The binder covered a largely helical surface of a bacterial HEAT repeat domain-containing protein, where nonpolar side chains lay among polar and charged ones, many of them lysine and arginine.

Target sequence: MRYQHLTLLIEDLGYRDKFRLAQLLLQLGRKEEEESHPASRSDAPSARPTDPEMIKYVADRLVKLRPGRRASLVNAIAAMFQFQGSVSEADRNAIISELQRLKHICIDANDRVTYL

The starting design was a helical minibinder of 93 residues: GPTQERYEGIAVGVIDSVDKSVATGVGPEKTLVANFALLELMLKSPVFKRQADDDVQEMFRNVLRYLIKVFRKEGLPEDLAQRMEAALKKAEQ

Predicted starting complex, target first:
């Protein structure tokens, strides 16, 4: 009953929103298999862009995504924090500067990103 | 802009789901197979190809490569891993 009603609503979503919903449902299903567990709630505000654990978290995801240009890199970092509110432009720039300082990435004069 | 960022959000969500499933040991095969199929279906779609720029499309391919690597590292069936690689190679065209 409730499921059938939901499927009718979903049919009206656009392409991107259907796939975004699909990914969300996979995350929710996985969480139910974890039995209410204690993944520490990520609502803790740790907005310190130079925090080594923050930089390690970002670098780990970037090596898997490998955005090719600076604009895509900025968007990928923003996406990593989408559930913690927003990450400021200043904080994104500080993260990118720290990633370069630590030799995780190099950005050339044409805004191309190389992974070191 | 906002269109590319939202597609990148899907890719990030896939990585997070897979990494968490591996870390907890809860359903890694199901999570890997379902998320691979999701991204593969998007990569093959004319709508996605029209809306996502080259960087986003390459990021999706990079995530698929990562998922195959994780699939093998978890000791899951090699014949399925080979089918995943064949699908990725076809999507790389």
């Amino acid at each position: 009953m409730r499921y059938q009603h939901l499927t009718l609503l979903i049919e009206d979503l656009g392409y991107r929103d259907k796939f975004r919903l699909a990914q969300l449902l996979l995350q929710l299903g996985r969480k139910e298999e974890e039995e209410s567990h204690p993944a520490s709630r990520s609502d803790a505000p740790s907005a310190r862009p130079t925090d080594p654990e923050m930089i390690k978290y970002v670098a780990d995801r970037l090596v898997k995504l490998r955005p090719g240009r600076r604009a895509s890199l900025v968007n990928a970092i923003a996406a990593m924090f989408q559930f913690q509110g927003s990450v400021s432009e200043a904080d994104r720039n500080a993260i990118i500067s720290e990633l370069q300082r630590l030799k995780h990435i190099c950005i050339d004069a044409n805004d191309r990103v190389t992974y070191l | 802009g906002p269109t590319q960022e939202r597609y990148e959000g899907i890719a990030v969500g896939v990585i997070d789901s897979v990494d968490k499933s591996v870390a907890t040991g809860v359903g890694p095969e199901k999570t890997l197979v379902a998320n691979f199929a999701l991204l593969e279906l998007m990569l093959k779609s004319p709508v996605f190809k029209r809306q996502a720029d080259d960087d986003v499309q390459e990021m999706f391919r990079n995530v698929l490569r990562y998922l195959i690597k994780v699939f093998r590292k978890e000791g899951l069936p090699e014949d399925l891993a080979q089918r995943m690689e064949a699908a990725l190679k076809k999507a790389e065209q």

All structures and outcomes were computed rather than measured, with each swap judged by how its modelled interface scored.

In the starting model, the binder's first helix touched two regions of the target, one running from Y15 to E34 and the other from D60 to M80. The binder's second and third helices lay against the former, and its fourth helix against the latter. Each variant was made from the running best and compared with it, beginning with the starting design.

## Variant 1: A34I

A34I enlarged an alanine in the binder's second helix that rested against target L26. The ranking was essentially unchanged. The isoleucine found no steady partner on the target, so its extra nonpolar surface apparently went unused, and the swap was not kept.

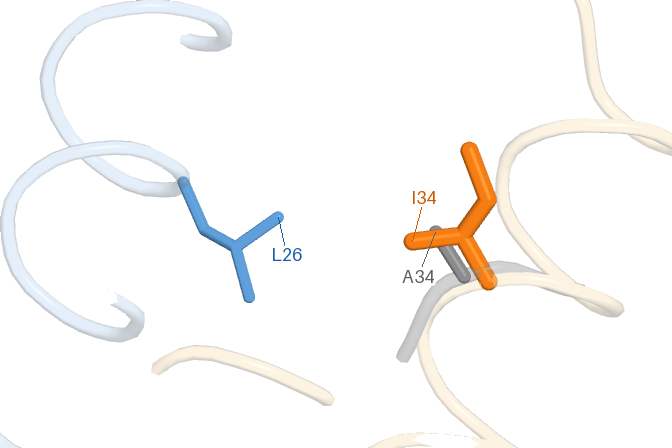
A34I beside target L26, with the old side chain in gray, the new one in orange and the target residue in blue. Dashes in these pictures mark polar contacts in a single prediction; only those that persist from model to model count as bonds in the text.

## Variant 2: Y7Q

Binder Y7, in the first helix, lay against target Y15 and R16, and Y7Q replaced its ring with a flexible amide side chain. The variant scored about level with the starting design. Glutamine formed a hydrogen bond to target Y15, which may have offset the lost ring packing. Tyrosine was retained.

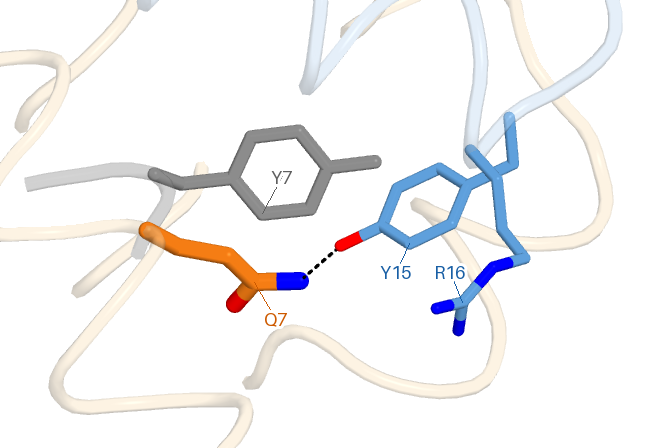
Y7Q with target Y15 and R16.

## Variant 3: S45R

S45R put a long, positively charged side chain in the loop after the binder's second helix, where serine had touched and hydrogen-bonded to target Y15. Predicted affinity stayed about the same. Arginine made no steady target contact, suggesting that the serine's hydrogen bond had contributed little. The starting design remained the running best.

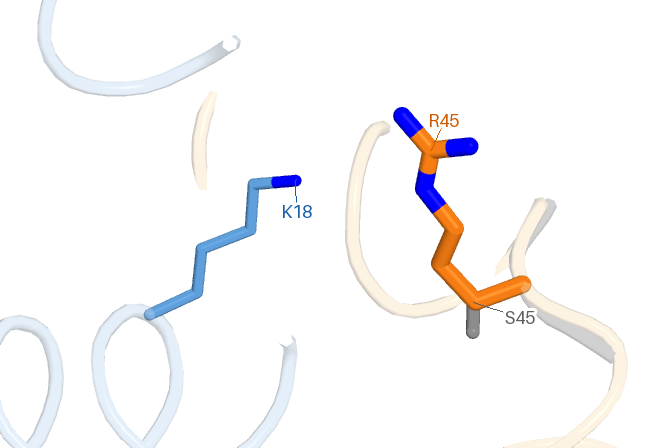
S45R near target K18, with the old binder laid onto the new pose.

## Variant 4: D55A

D55A removed a carboxylate from the binder's fourth helix. The aspartate had nestled against target G68, R69 and S72, forming hydrogen bonds with S72 and the backbone of R69. This swap was computed to be strongly unfavorable and was dropped. Alanine only grazed target S72. A methyl group cannot form hydrogen bonds, so the loss of a polar anchor was the likely cause.

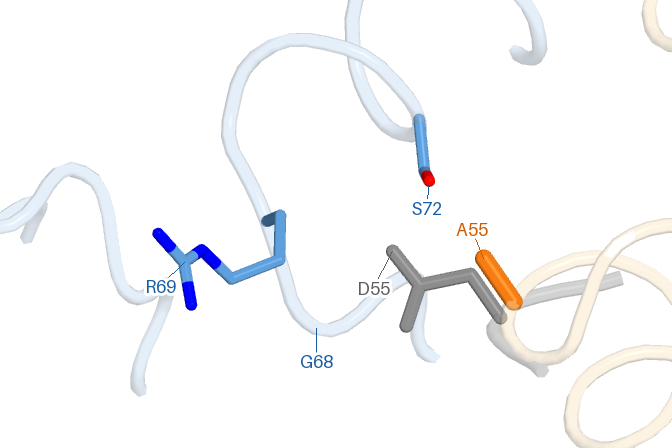
D55A with target G68, R69 and S72.

## Variant 5: V47A

In the binder's third helix, V47A shortened a valine that touched target Y15. The variant ranked alongside the running best and was not carried forward. Alanine still reached target Y15, so the valine's additional methyl groups seemed dispensable.

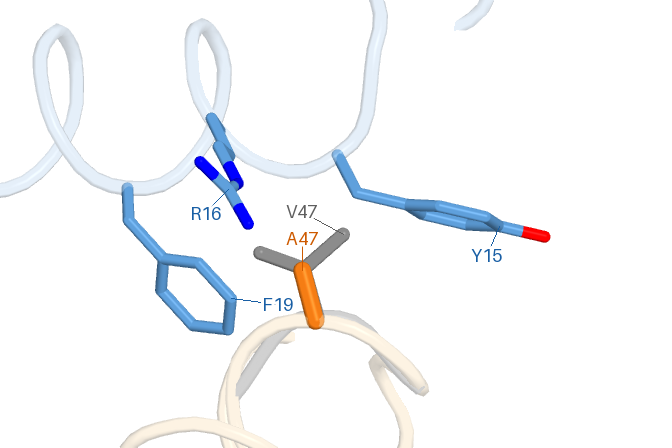
V47A with target Y15, R16 and F19, the old binder superimposed on the new pose.

## Variant 6: E8I

Binder E8, in the first helix, lay against target S72 and N75 and hydrogen-bonded to the backbone of A76. E8I exchanged it for a branched hydrocarbon side chain. Predicted affinity was higher, and this variant became the running best.

Isoleucine packed against target N75, A76 and A79. The alanines offer a nonpolar surface that probably suited it better than glutamate, whose charge is costly to withdraw from water. Elsewhere, binder E5 gained contact with target A78 and binder D19 formed a salt bridge with target R61, while hydrogen bonds to target Q23 and Q27 disappeared.

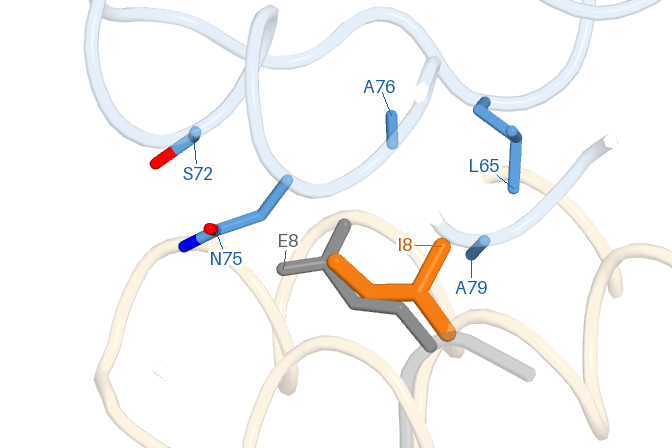
E8I among target L65, S72, N75, A76 and A79.

## Variant 7: I8N

I8N placed a polar amide of similar size where binder I8 touched target N75, A76 and A79. The variant ranked far lower than the running best. Asparagine kept only the contact with target N75, and a new hydrogen bond from the backbone of binder G9 to target Q82 did not make up the difference. The target's alanine patch appeared to need a nonpolar partner, and isoleucine stayed.

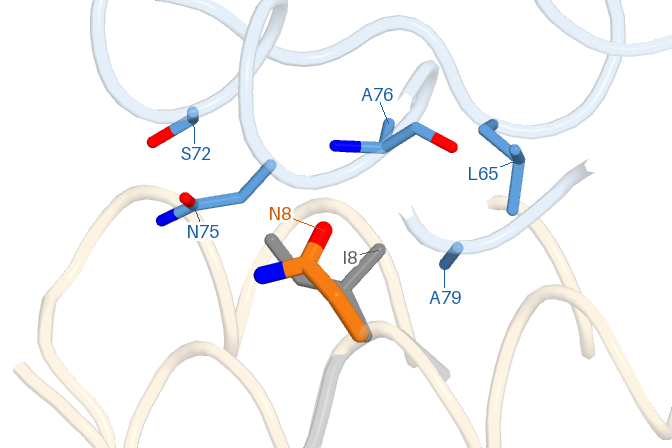
I8N with target L65, S72, N75, A76 and A79.

## Variant 8: M59H

Binder M59, in the fourth helix, rested on target L65 and P67. M59H replaced its flexible chain with a polar ring, a swap predicted to destabilize the complex substantially. Histidine still touched both residues and added a hydrogen bond to the backbone of target L65, but the binder shifted. The rigid ring may have fitted this nonpolar spot less well than methionine, which was retained.

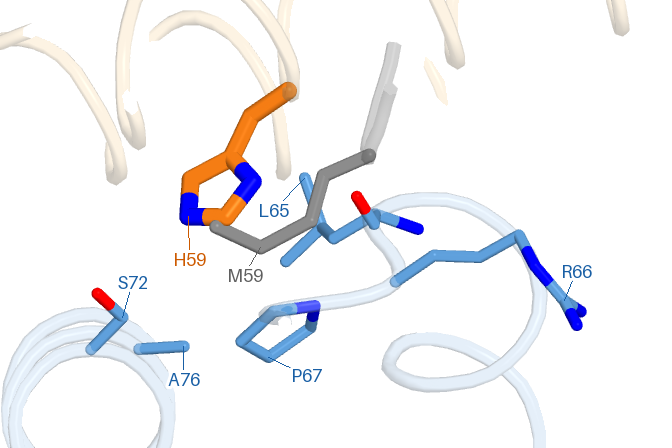
M59H with target L65, R66, P67, S72 and A76.

## Variant 9: D55S

In the running best, binder D55 formed a salt bridge with target R69 and both touched and hydrogen-bonded to target S72. D55S substituted a small, uncharged hydroxyl side chain. The result was neither superior nor inferior by the score, and aspartate stayed.

Serine preserved the hydrogen bond to target S72 in a shifted pose, without the salt bridge. Set beside D55A, this suggested that hydrogen bonding mattered more here than negative charge, although the two swaps were made in different backgrounds.

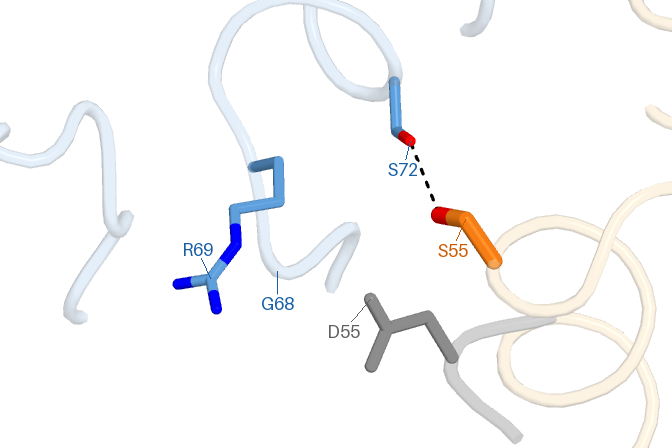
D55S beside target G68, R69 and S72.

## Variant 10: M59A

M59A cut back the binder methionine that spanned target L65 and P67 to a methyl group. Predicted affinity was much lower, and the swap was discarded. Alanine touched target L65 but no longer reached P67, and the pose changed. Together with M59H, this pointed to a need for both reach and a pliable, nonpolar side chain.

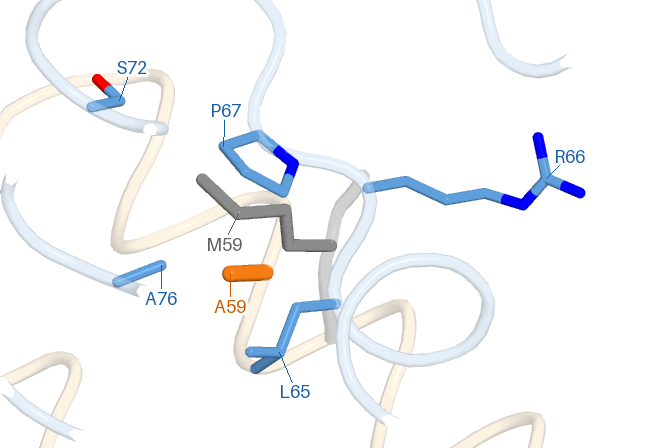
M59A among target L65, R66, P67, S72 and A76.

## Variant 11: I15W

Binder I15, in the first helix, sat against target R61, K64 and L65. I15W introduced a bulky aromatic side chain there. By the score, the variant was markedly inferior, so isoleucine was kept.

Tryptophan touched the same target residues, but the binder moved. Binder D16 lost its salt bridge with target R61, binder I8 left target A79, and binder E5 left target A78. Some other contacts formed, yet the ring was probably too large to fit without disturbing its neighbors.

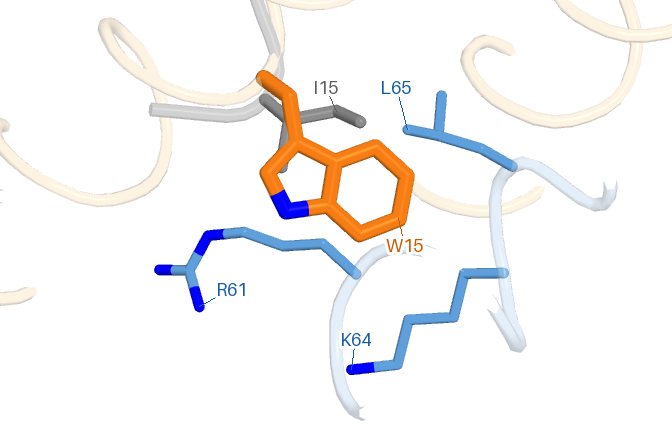
I15W with target R61, K64 and L65.

## Variant 12: I8L

I8L moved the branch point of the binder side chain that covered target N75, A76 and A79. The swap was computed to be roughly neutral and was not adopted. Leucine held on to target N75 and A76, though not A79. In light of the glutamate and asparagine results, nonpolar character seemed more important at this position than exact shape.

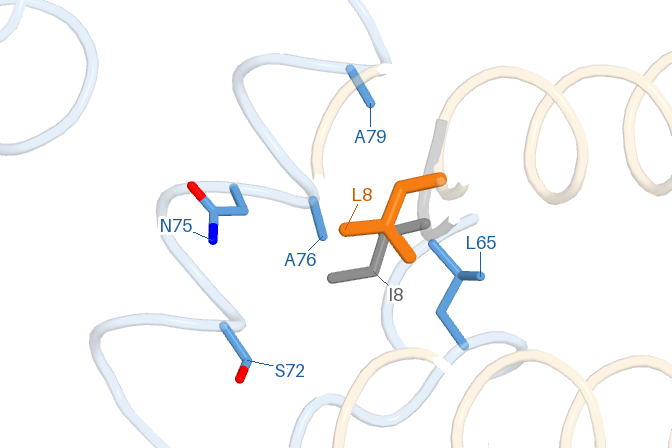
I8L beside target L65, S72, N75, A76 and A79.

## Variant 13: S45Y

S45Y put an aromatic ring in place of the binder loop serine that hydrogen-bonded to target Y15. The ranking hardly moved, and serine stayed. Tyrosine lay against target Y15, K18 and F19, but the pose shifted, separating binder D19 from target R61 and binder L41 from target F19. Gains and losses may have cancelled, or, as S45R also suggested, this loop may have mattered little.

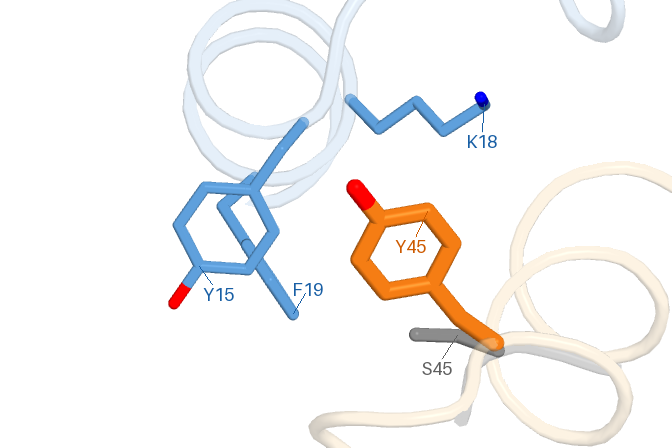
S45Y with target Y15, K18 and F19, the old binder laid onto the new pose.

## Variant 14: N35F

Binder N35, in the second helix, only brushed target L26. N35F made it large and nonpolar, with no appreciable change in predicted affinity. Phenylalanine found no consistent target contact and so presumably buried little surface at the interface. The binder shifted, gaining contacts around target G68 and R69 while binder I8 lost target A79. The swap was left out.

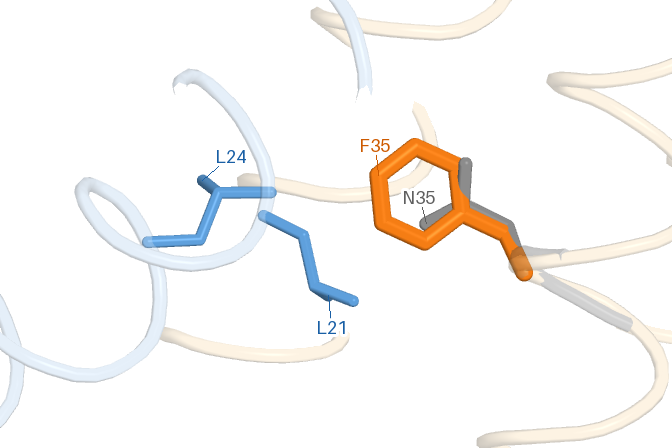
N35F near target L21 and L24, with the old binder overlaid on the new pose.

## Variant 15: D16E

D16E lengthened an acidic side chain in the binder's first helix that formed a salt bridge with target R61 and a hydrogen bond with target Y57. The variant was comparable to the running best by the score. Glutamate kept both interactions and added a salt bridge with target R41. In the shifted pose, however, the bridges from binder D19 to target R61 and from binder D55 to target R69 were lost, possibly offsetting the gain. Aspartate was retained.

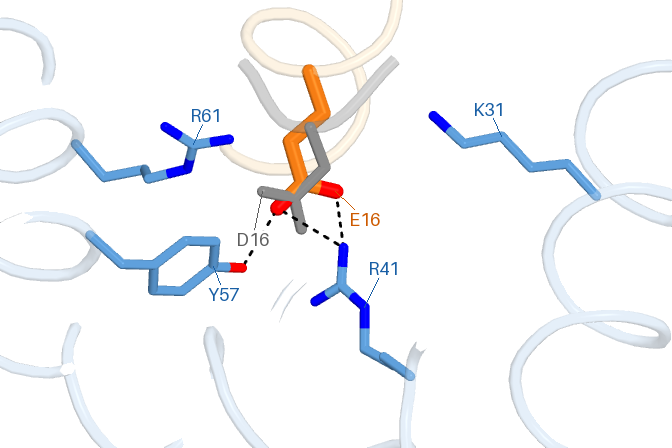
D16E with target K31, R41, Y57 and R61.

## Variant 16: E5V

Binder E5, near the beginning of the first helix, touched target N75 and A78. E5V replaced it with a short, branched, nonpolar residue. The swap was predicted to stabilize the complex, and it joined E8I in the running best.

Valine kept the contacts with target N75 and A78 and also reached A79, while the pose shifted and binder L41 left target F19. Lying about one helical turn from binder I8, the valine probably extended the same nonpolar face over the target's alanines. It also removed a charge that had formed no salt bridge with the target.

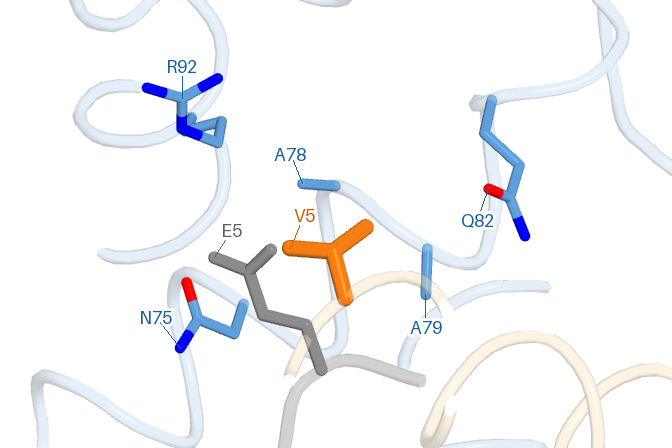
E5V with target N75, A78, A79, Q82 and R92.

## Variant 17: A34V

A34V added bulk at a position in the binder's second helix that by now had no steady target contact. The variant ranked about equal to the running best, and alanine stayed. Valine made only glancing contact with target L24. As with A34I, the larger side chain seemed to find too little to pack against.

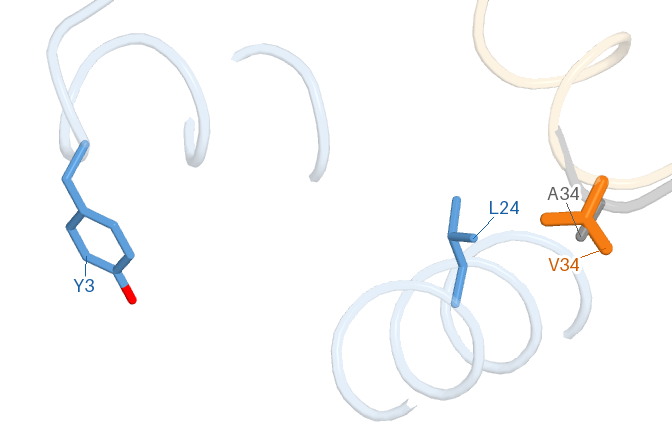
A34V near target Y3 and L24.

## Variant 18: L41K

Binder L41, also in the second helix, lacked a steady target partner in the running best. L41K gave the position a positive charge. The computed effect was negligible, and the swap was not kept. Although the pose shifted, lysine likewise made no lasting contact, consistent with a position outside the working interface.

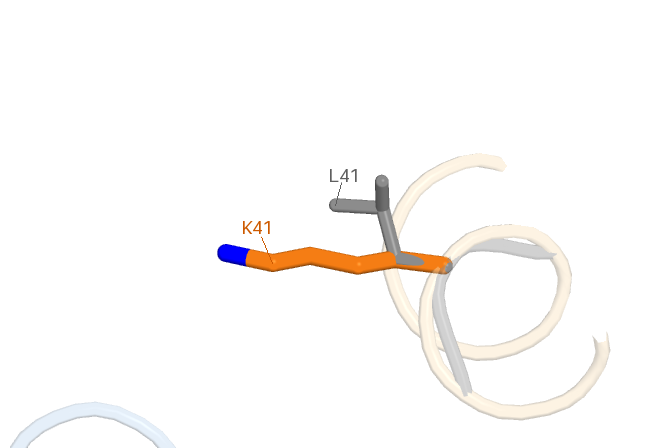
L41K with the old binder laid onto the new pose and no target residue close enough to be drawn.

## Variant 19: L41R

L41R replaced the same unengaged binder leucine with arginine. Predicted affinity was much as before, leaving the running best in place. The pose shifted and arginine just reached target E11. Despite their opposite charges, no salt bridge was seen, and the encounter was probably too marginal to count.

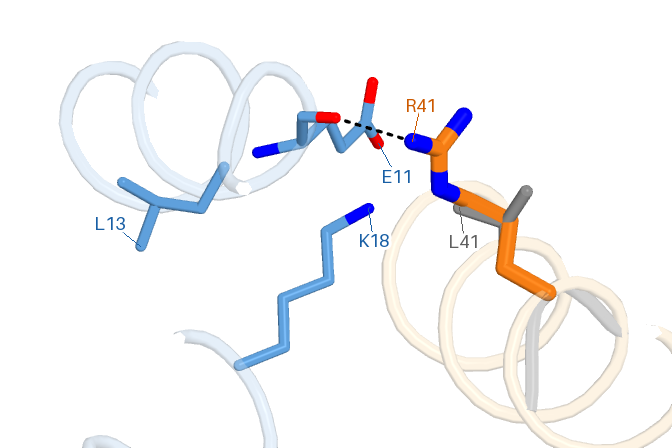
L41R with target E11, L13 and K18, the old binder superimposed on the new pose.

## The final design and what the target favored

The overall best carried E5V+E8I and had this sequence: GPTQVRYIGIAVGVIDSVDKSVATGVGPEKTLVANFALLELMLKSPVFKRQADDDVQEMFRNVLRYLIKVFRKEGLPEDLAQRMEAALKKAEQ

It ranked far higher than the starting design, and its interface was predicted with confidence. The contacts centered on the target stretch from D60 to M80, with binder K20 also forming a salt bridge to target D43 and binder V33 touching target Y3. The starting contacts with the target region from Y15 to E34 were no longer steady features.

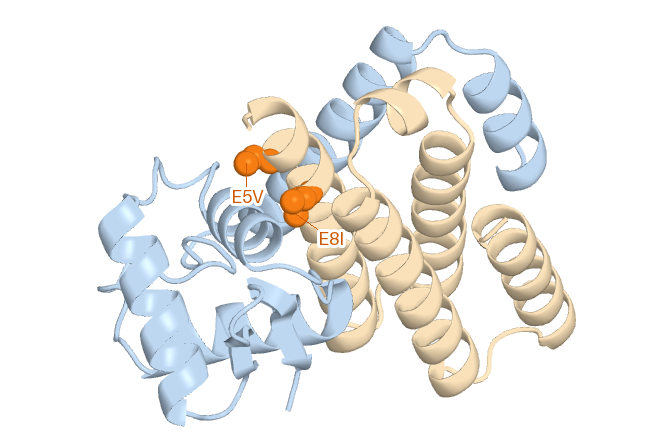
The whole final complex, with the target in pale blue, the binder in pale orange and the side chains that differ from the start as orange spheres.

The predictions favored an interface carried by the binder's first and fourth helices. Aliphatic side chains suited the target patch of N75, A76, A78 and A79, with valine at binder position 5 and isoleucine or leucine at position 8. Binder position 15 favored isoleucine over a bulky ring against target K64 and L65, and position 59 favored the long, flexible methionine across target L65 and P67. Binder position 55 appeared to need a hydrogen-bonding group for target S72, which either aspartate or serine supplied.

Polar contacts surrounded this core. Binder position 16 paired with target R61 as either aspartate or glutamate. Binder D19 and Y66 engaged target K64, and binder N62 hydrogen-bonded to the backbone of target L65, although no swap tested their contributions.

Swaps at binder positions 7, 34, 35, 41, 45 and 47 made little difference. What the predictions argued against was glutamate at position 5, glutamate or asparagine at 8, tryptophan at 15, loss of hydrogen bonding at 55, and a short side chain or polar ring at 59.